# Side-chain recognition at the surface of a RelE/ParE family toxin

A leucine on a loop of the target, with binder side chains gathered around it, marked one end of the site examined here. The rest ran across nonpolar strand residues to a rim of charged and polar groups. The target was a type II toxin-antitoxin system RelE/ParE family toxin from Actinomycetes, or possibly one domain of it.

Target sequence: MTDAWTWEYNPDAEHVIAGFPPTVILEVERLADQLAILGRDAVHAGRGPLHGGGLRTLDLYGGRGFLNFIVAEHLRLVLIVRVTWMD

The starting design, a 93-residue minibinder, met this surface with helices 3 and 4 and the loop between them.

Starting sequence: PSKLKELHDLMKSIIENDDYKAETQKELMAVAEEVIANTGDDKIYKLAKKVDLLAEFVISPAYDEKYRQVLIDNLKINMMELMGRIDKVIANS

Folding the sequences together gives this model.
């Protein structure tokens, strides 16, 4: 058994990133890959509850958008649950 | 009547009644945790873990209504998927 972490769109990619520009999608996926590399430490990444965990936020392109994610620690899984893009 | 059936029927009721109040979500978490502890189905395990976690966040005082609605929307879809998997497992038993 490895401690490998993965990520996924939740509920699925169509609900989360459909219709966004390809460059935005690539950046989201790059960040998601980085969150999976952080593994358990992703519970402290971005903005969110002071103790870690919960619904967390990372900025996209210096604040032109953001993504929301949840770390499902017991599943070794990062859930990307929403992307907002302000043009 | 199994805990799988109980979990399925509870989730169906939550969805149909749009019932995301704290008391209901705590009941959902308790039943989901029992299923997690006893299931041998990997898909049920994963979905029930996600439902348990999302229900906990839905009732957290840390989130305003906008973020709570994001959590509720995600919880609802995961519950629908879990209901579908439970139906399949029960039909095959």
């Amino acid at each position: 058994m490895t401690d490998a972490w993965t990520w996924e769109y939740n509920p699925d990619a169509e609900h989360v990133i459909a219709g966004f520009p390809p460059t935005v999608i690539l950046e989201v996926e790059r960040l998601a890959d980085q969150l999976a590399i952080l593994g358990r430490d992703a519970v402290h990444a971005g903005r969110g509850p002071l103790h870690g965990g919960g619904l967390r936020t990372l900025d996209l392109y210096g604040g032109r958008g953001f993504l929301n994610f949840i770390v499902a620690e017991h599943l070794r899984l990062v859930l990307i649950v929403r992307v907002t893009w302000m043009d | 009547p199994s805990k799988l059936k109980e979990l399925h029927d509870l989730m169906k009721s939550i969805i149909e009644n749009d019932d995301y109040k704290a008391e209901t979500q705590k009941e959902l978490m308790a039943v989901a945790e029992e299923v997690i502890a006893n299931t041998g189905d990997d898909k049920i395990y994963k979905l029930a873990k996600k439902v348990d976690l999302l229900a906990e966040f839905v009732i957290s005082p840390a989130y305003d209504e906008k973020y709570r609605q994001v959590l509720i929307d995600n919880l609802k879809i995961n519950m629908m998927e879990l209901m579908g998997r439970i139906d399949k497992v029960i039909a095959n038993s």

All structures, and all verdicts on whether a substitution strengthened, weakened or maintained binding, came from computation rather than measurement. Each variant carried substitutions in the binder and was compared with the reference, the best design up to that point.

## 1. L53W+F57R

On helix 3, L53 rested against target A72, and F57 against target G54 and I70. The double variant was predicted to bind worse. It had no reliable placement, perhaps because bulk or charge suited this nonpolar patch poorly.

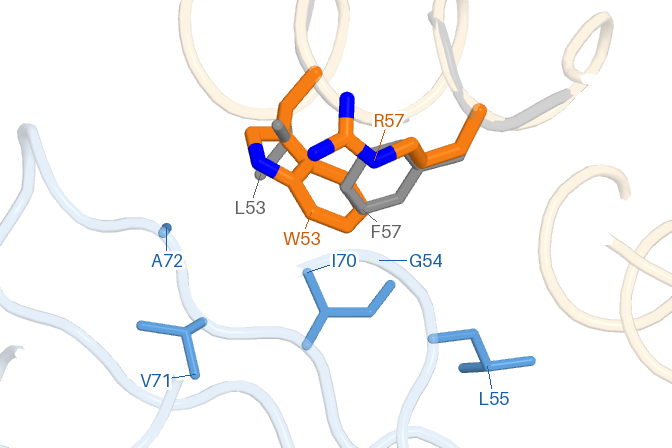
L53W+F57R laid onto the earlier pose near target I70 and A72, with old side chains gray, new ones orange and target residues blue. Each close-up shows one of several predicted models, with close polar atoms joined by dashes; the discussion ignores those that don't recur across predictions.

## 2. L53M

Methionine replaced the leucine touching target A72. The substitution was predicted to be tolerated, and the reference stayed. M53 reached both target I70 and A72, suggesting that a flexible nonpolar chain of similar size could do the same job.

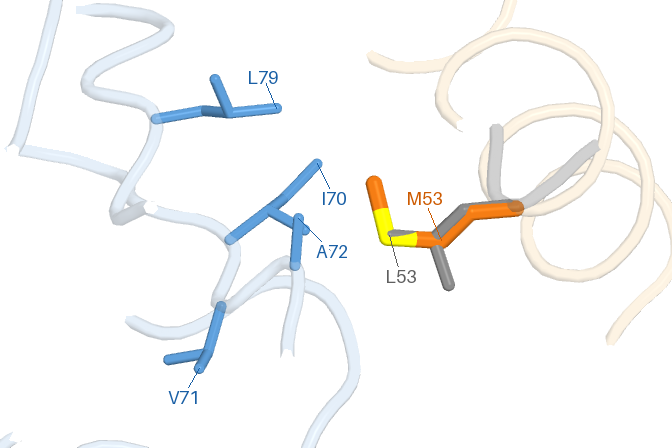
L53M beside target I70, V71, A72 and L79.

## 3. N74L

On helix 4, N74 lay against target V81. With leucine there, computed binding went down. No dependable pose emerged; since the two residues are similar in size, the polar amide was probably what mattered.

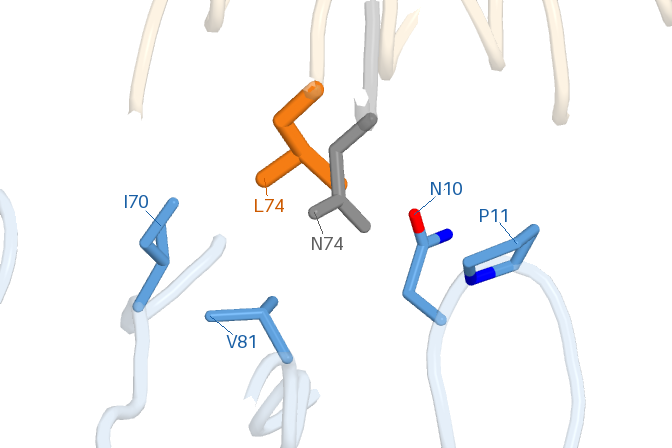
N74L with target N10, P11, I70 and V81.

## 4. Y63F+V70Q

Loop residue Y63 touched target L55 and hydrogen-bonded to its backbone, while V70 met target R82. Replacing both made the modelled interface deteriorate, leaving the pose uncertain. The missing tyrosine hydroxyl or the longer, polar glutamine could have been responsible.

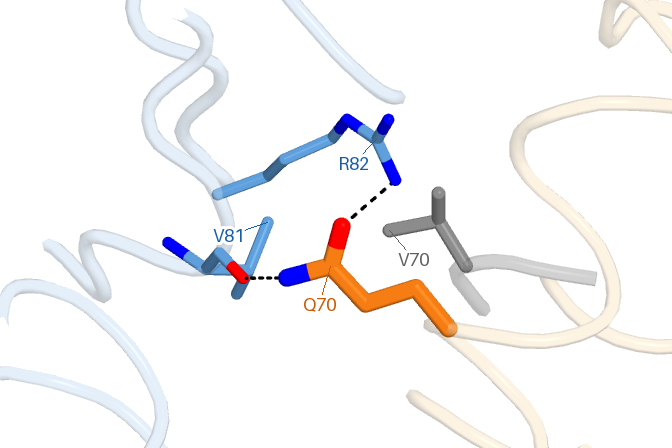
V70Q near target V81 and R82.

## 5. K46W

K46 formed a salt bridge with target E8 and leaned on target L75. Tryptophan here was predicted to be damaging. Its contacts could not be assigned, but a neutral ring cannot replace lysine's charge pairing.

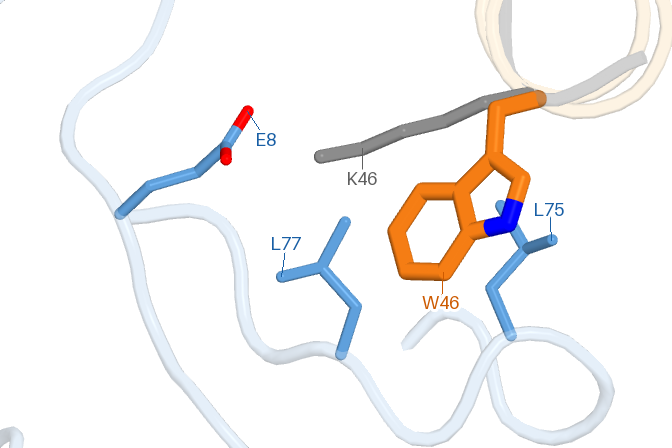
K46W beside target E8, L75 and L77.

## 6. N78Y

Tyrosine replaced an asparagine hydrogen-bonded to target N10. Computed binding fell, and the binder lacked a well-defined position. The large ring may have been unable to reproduce that short polar link.

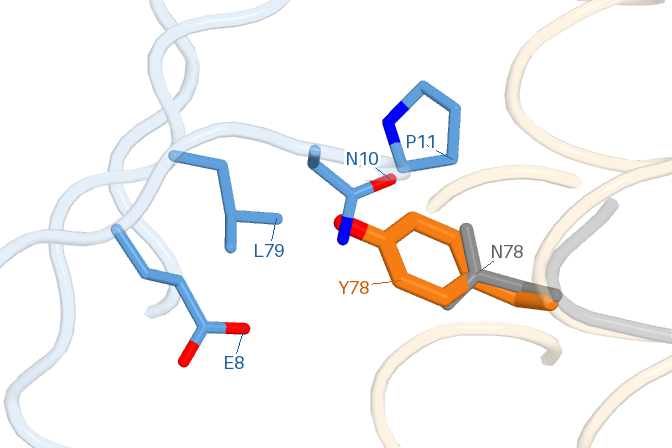
N78Y laid onto the earlier pose near target E8, N10, P11 and L79.

## 7. I77L+E81F

I77 sat against target P11 and H15, whereas E81 only grazed that proline. The modelled interface improved greatly, and this variant became the reference. L77 and F81 both contacted target P11 and H15, and binder V70 gained contact with target L55. Aromatic rings pack well on proline and histidine, a plausible explanation, although the two substitutions arrived together.

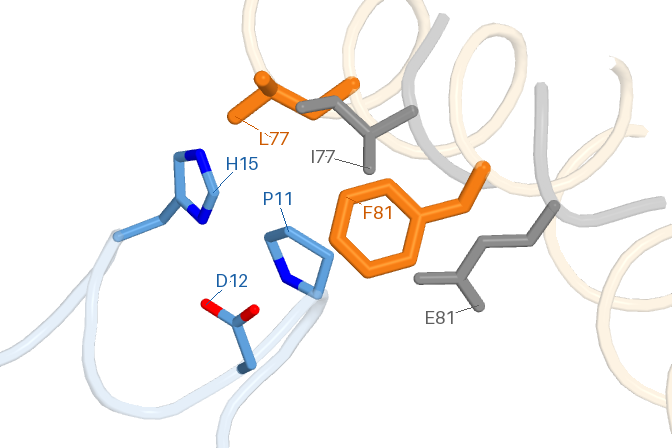
I77L+E81F with target P11, D12 and H15.

## 8. V70Y

V70 now touched target L55 and R82. The tyrosine variant was predicted to bind far worse. It gave no trustworthy pose, possibly because the ring overfilled a space suited to valine.

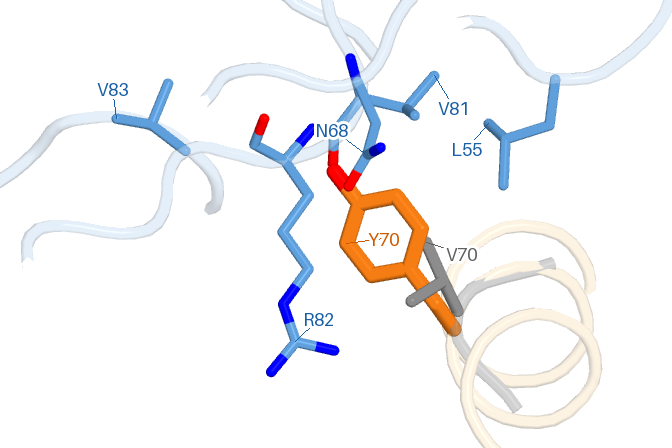
V70Y laid onto the earlier pose near target L55, N68 and R82.

## 9. F57L

Leucine replaced the phenylalanine lying over target G54 and I70. Computed binding went up, and F57L was carried forward. L57 kept the same partners, so the contacts did not explain the gain; a smaller side chain may simply have fitted more easily against the glycine.

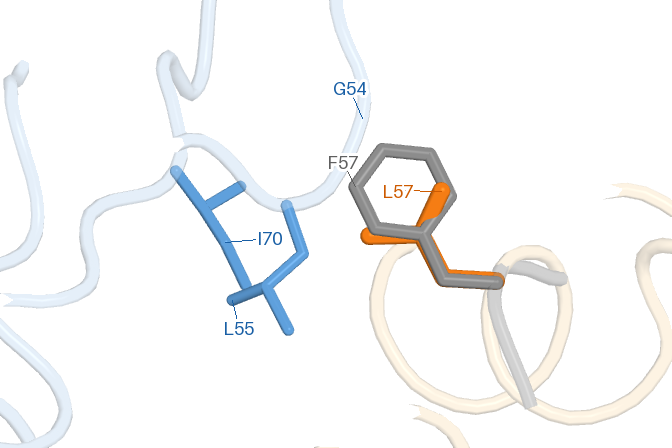
F57L beside target G54, L55 and I70.

## 10. K49V

K49, which rested on target L75, became valine. Computed binding was essentially unchanged, and the reference kept its lysine. V49 held that contact and binder K46 also touched target L75, suggesting that charge at position 49 was dispensable.

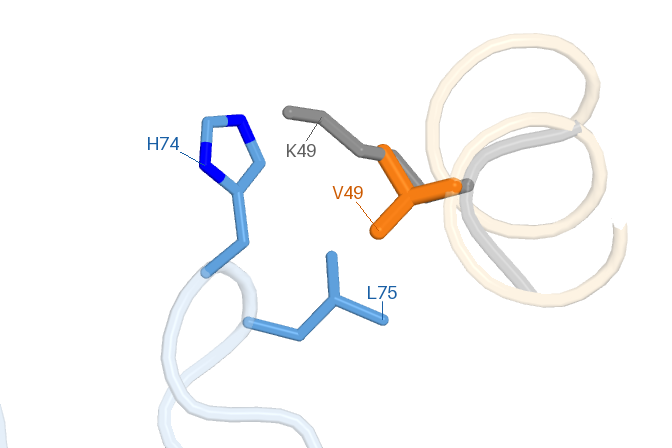
K49V near target H74 and L75.

## 11. K46R

Arginine replaced the lysine paired with target E8. The modelled interface deteriorated. That salt bridge survived, but binder K50 lost its hydrogen bond and packing with target N10, and binder D73 lost its salt bridge to target R82. The larger charged group may have disturbed the fit elsewhere.

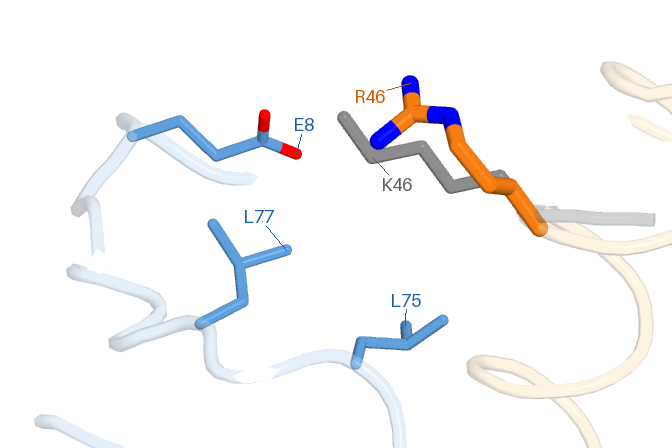
K46R with target E8, L75 and L77.

## 12. K49N+V70W

K49 contacted target L75, and V70 target L55 and R82. Together, the substitutions were predicted to be severely damaging. Both positions kept their partners, W70 added target V81, and binder Y45 and K46 gained target L75. However, the hydrogen bond from K50 to target N10, the packing of Y63 on target P49 and the salt bridge from D73 to target R82 disappeared. Tryptophan may have acted as a wedge, though its effect was not isolated.

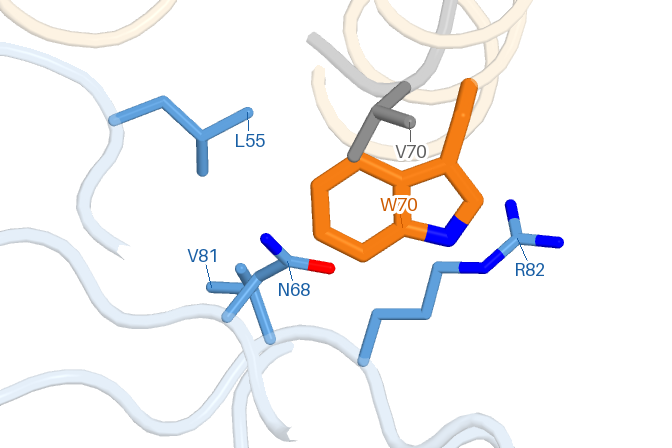
V70W among target L55, N68, V81 and R82.

## 13. K49L+K50A

K49 touched target L75, while K50 paired with target E8, hydrogen-bonded to target N10 and lay along target L79. Computed binding dropped sharply. In a shifted pose, L49 met target I70 and A72, and A50 scarcely reached the target. Binder D42, Y45 and K46 gained target L75, but L53, L57 and Y63 lost packing. Removing K50 may have released a polar anchor, or L49 may have drawn the helix out of register.

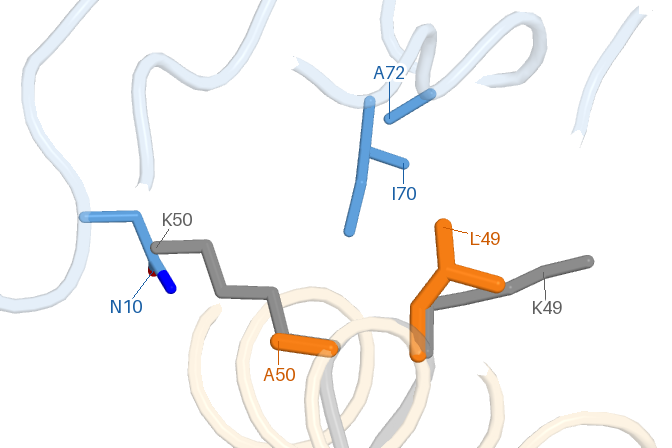
K49L+K50A near target N10, I70 and A72, with the old binder laid onto the new pose.

## 14. N74I

In this reference, N74 hydrogen-bonded to the backbone and side chain of target N10 and touched target V81. With isoleucine, the modelled interface deteriorated markedly, and no firm pose remained. Like leucine, isoleucine lacks a hydrogen-bonding side chain, the likely cause of both losses.

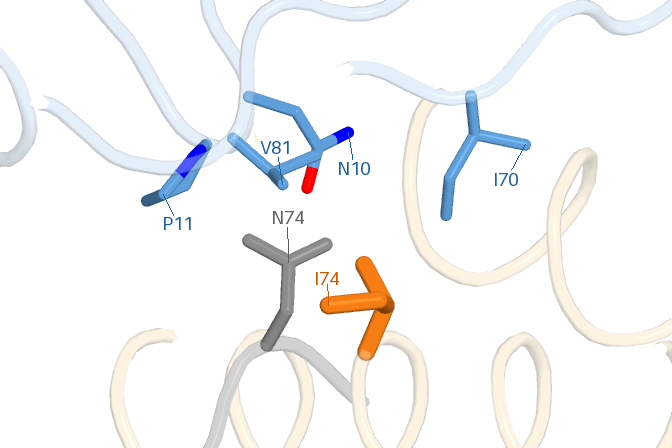
N74I with target N10, P11, I70 and V81.

## 15. G84I

G84, on helix 4, made no consistent contact with the target. The isoleucine variant was predicted to bind much worse and could not be placed reliably. Contacts offered no explanation, though a branched side chain might have strained the binder's own fold.

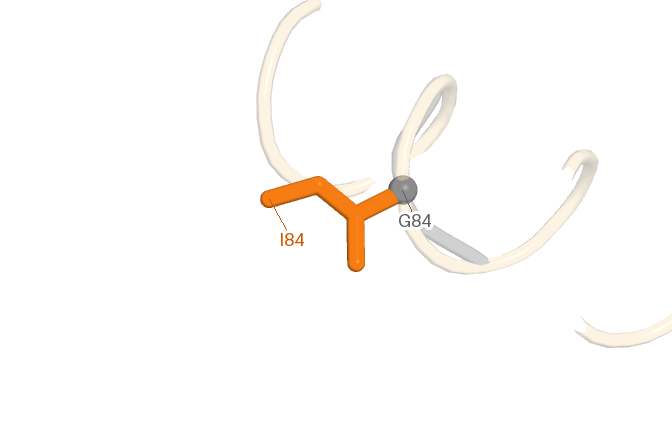
G84I laid onto the earlier pose, with no target residue close enough to draw.

## 16. V70E

Glutamate replaced the valine against target L55 and R82. Computed binding fell steeply, and the pose was unresolved. Despite the nearby arginine, this position apparently called for compact nonpolar packing more than an opposite charge.

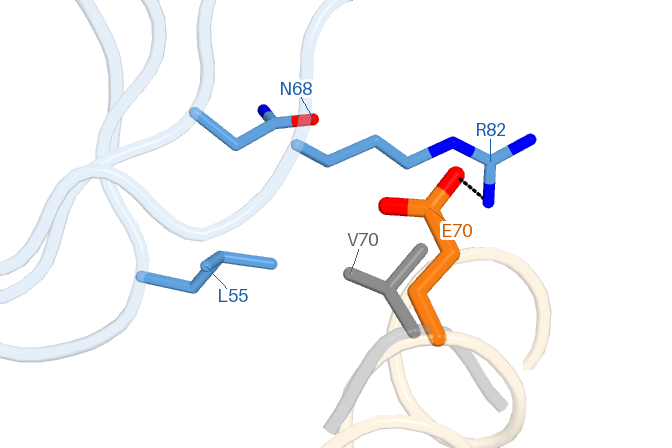
V70E near target L55, N68 and R82.

## 17. Y67E

Y67, early in helix 4, lay against target L55. Glutamate was predicted to be advantageous and entered the reference. E67 still touched that leucine and formed no salt bridge to the target, leaving the gain unexplained by contacts. Glutamate's general preference for the start of a helix may have contributed.

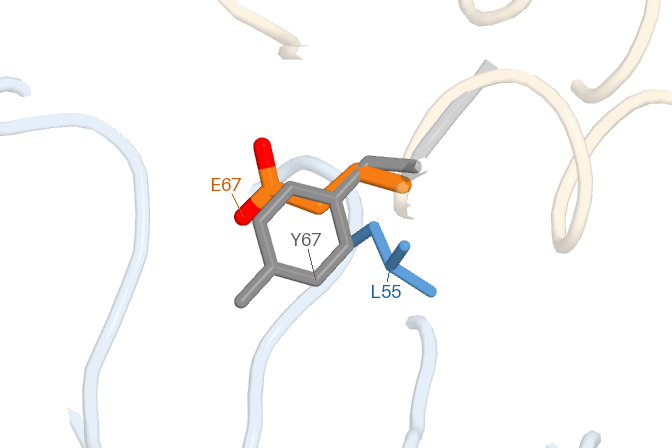
Y67E beside target L55.

## 18. L53R+L71V

L53 covered target I70 and A72, and L71 adjoined target L55. This variant was predicted to bind far worse, with no credible pose. Charge on the nonpolar strand, a shorter reach toward the loop leucine, or both could account for it.

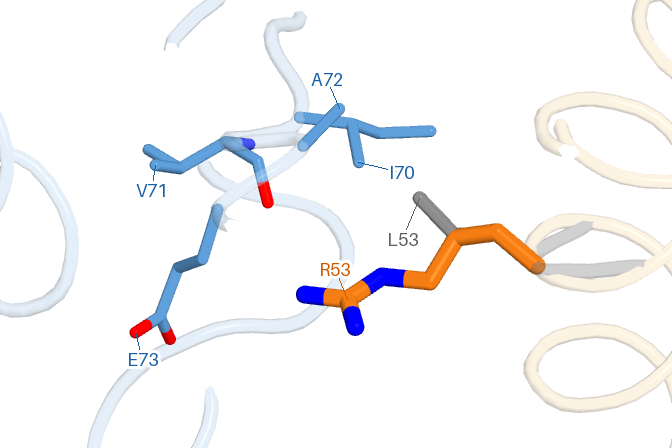
L53R laid onto the earlier pose near target I70, V71, A72 and E73.

## 19. F81R

Arginine replaced the ring resting on target P11 and H15. Computed binding went down, so F81 stayed. R81 kept target P11 and formed a salt bridge with target D12 but lost the histidine, suggesting that aromatic packing was worth more here than an ion pair.

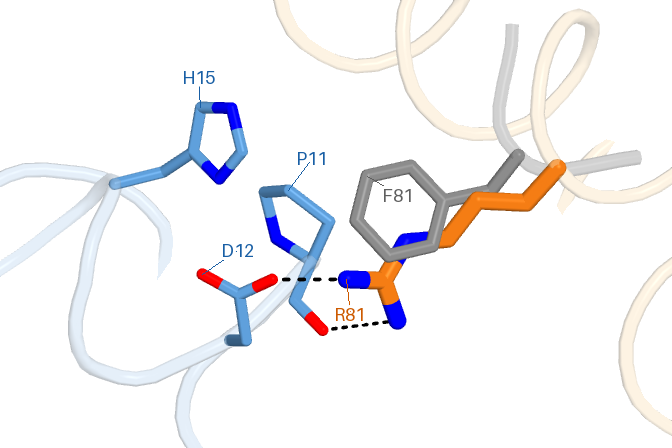
F81R with target P11, D12 and H15.

## What the target favored

The best design was variant 17, which carried F57L+Y67E+I77L+E81F and was predicted to bind far better than the start.

Final sequence: PSKLKELHDLMKSIIENDDYKAETQKELMAVAEEVIANTGDDKIYKLAKKVDLLAELVISPAYDEKERQVLIDNLKLNMMFLMGRIDKVIANS

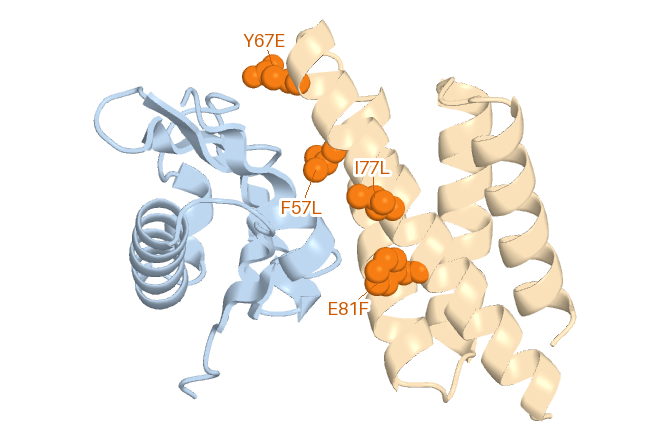
The final complex, with the target pale blue, the binder pale orange and side chains that differ from the start as orange spheres.

The predictions favored medium-sized nonpolar side chains over target G54, I70 and A72: leucine or methionine at binder position 53 and leucine at 57. Against target P11 and H15, they favored binder L77 together with an aromatic F81. Target L55 was best surrounded by binder Y63, E67, L71 and a compact V70.

Polar contacts framed this packing, with binder K46 and K50 paired to target E8, binder D73 to target R82, and binder N74 hydrogen-bonded to target N10. Binder position 49 tolerated valine. The predictions argued against arginine or tryptophan at 46, bulk or negative charge at 70, aliphatic residues at 74, tyrosine at 78, arginine at 81 and isoleucine at 84. Evidence against a bulky or charged residue at 53, and against replacing K50, Y63 or L71, came only from paired substitutions.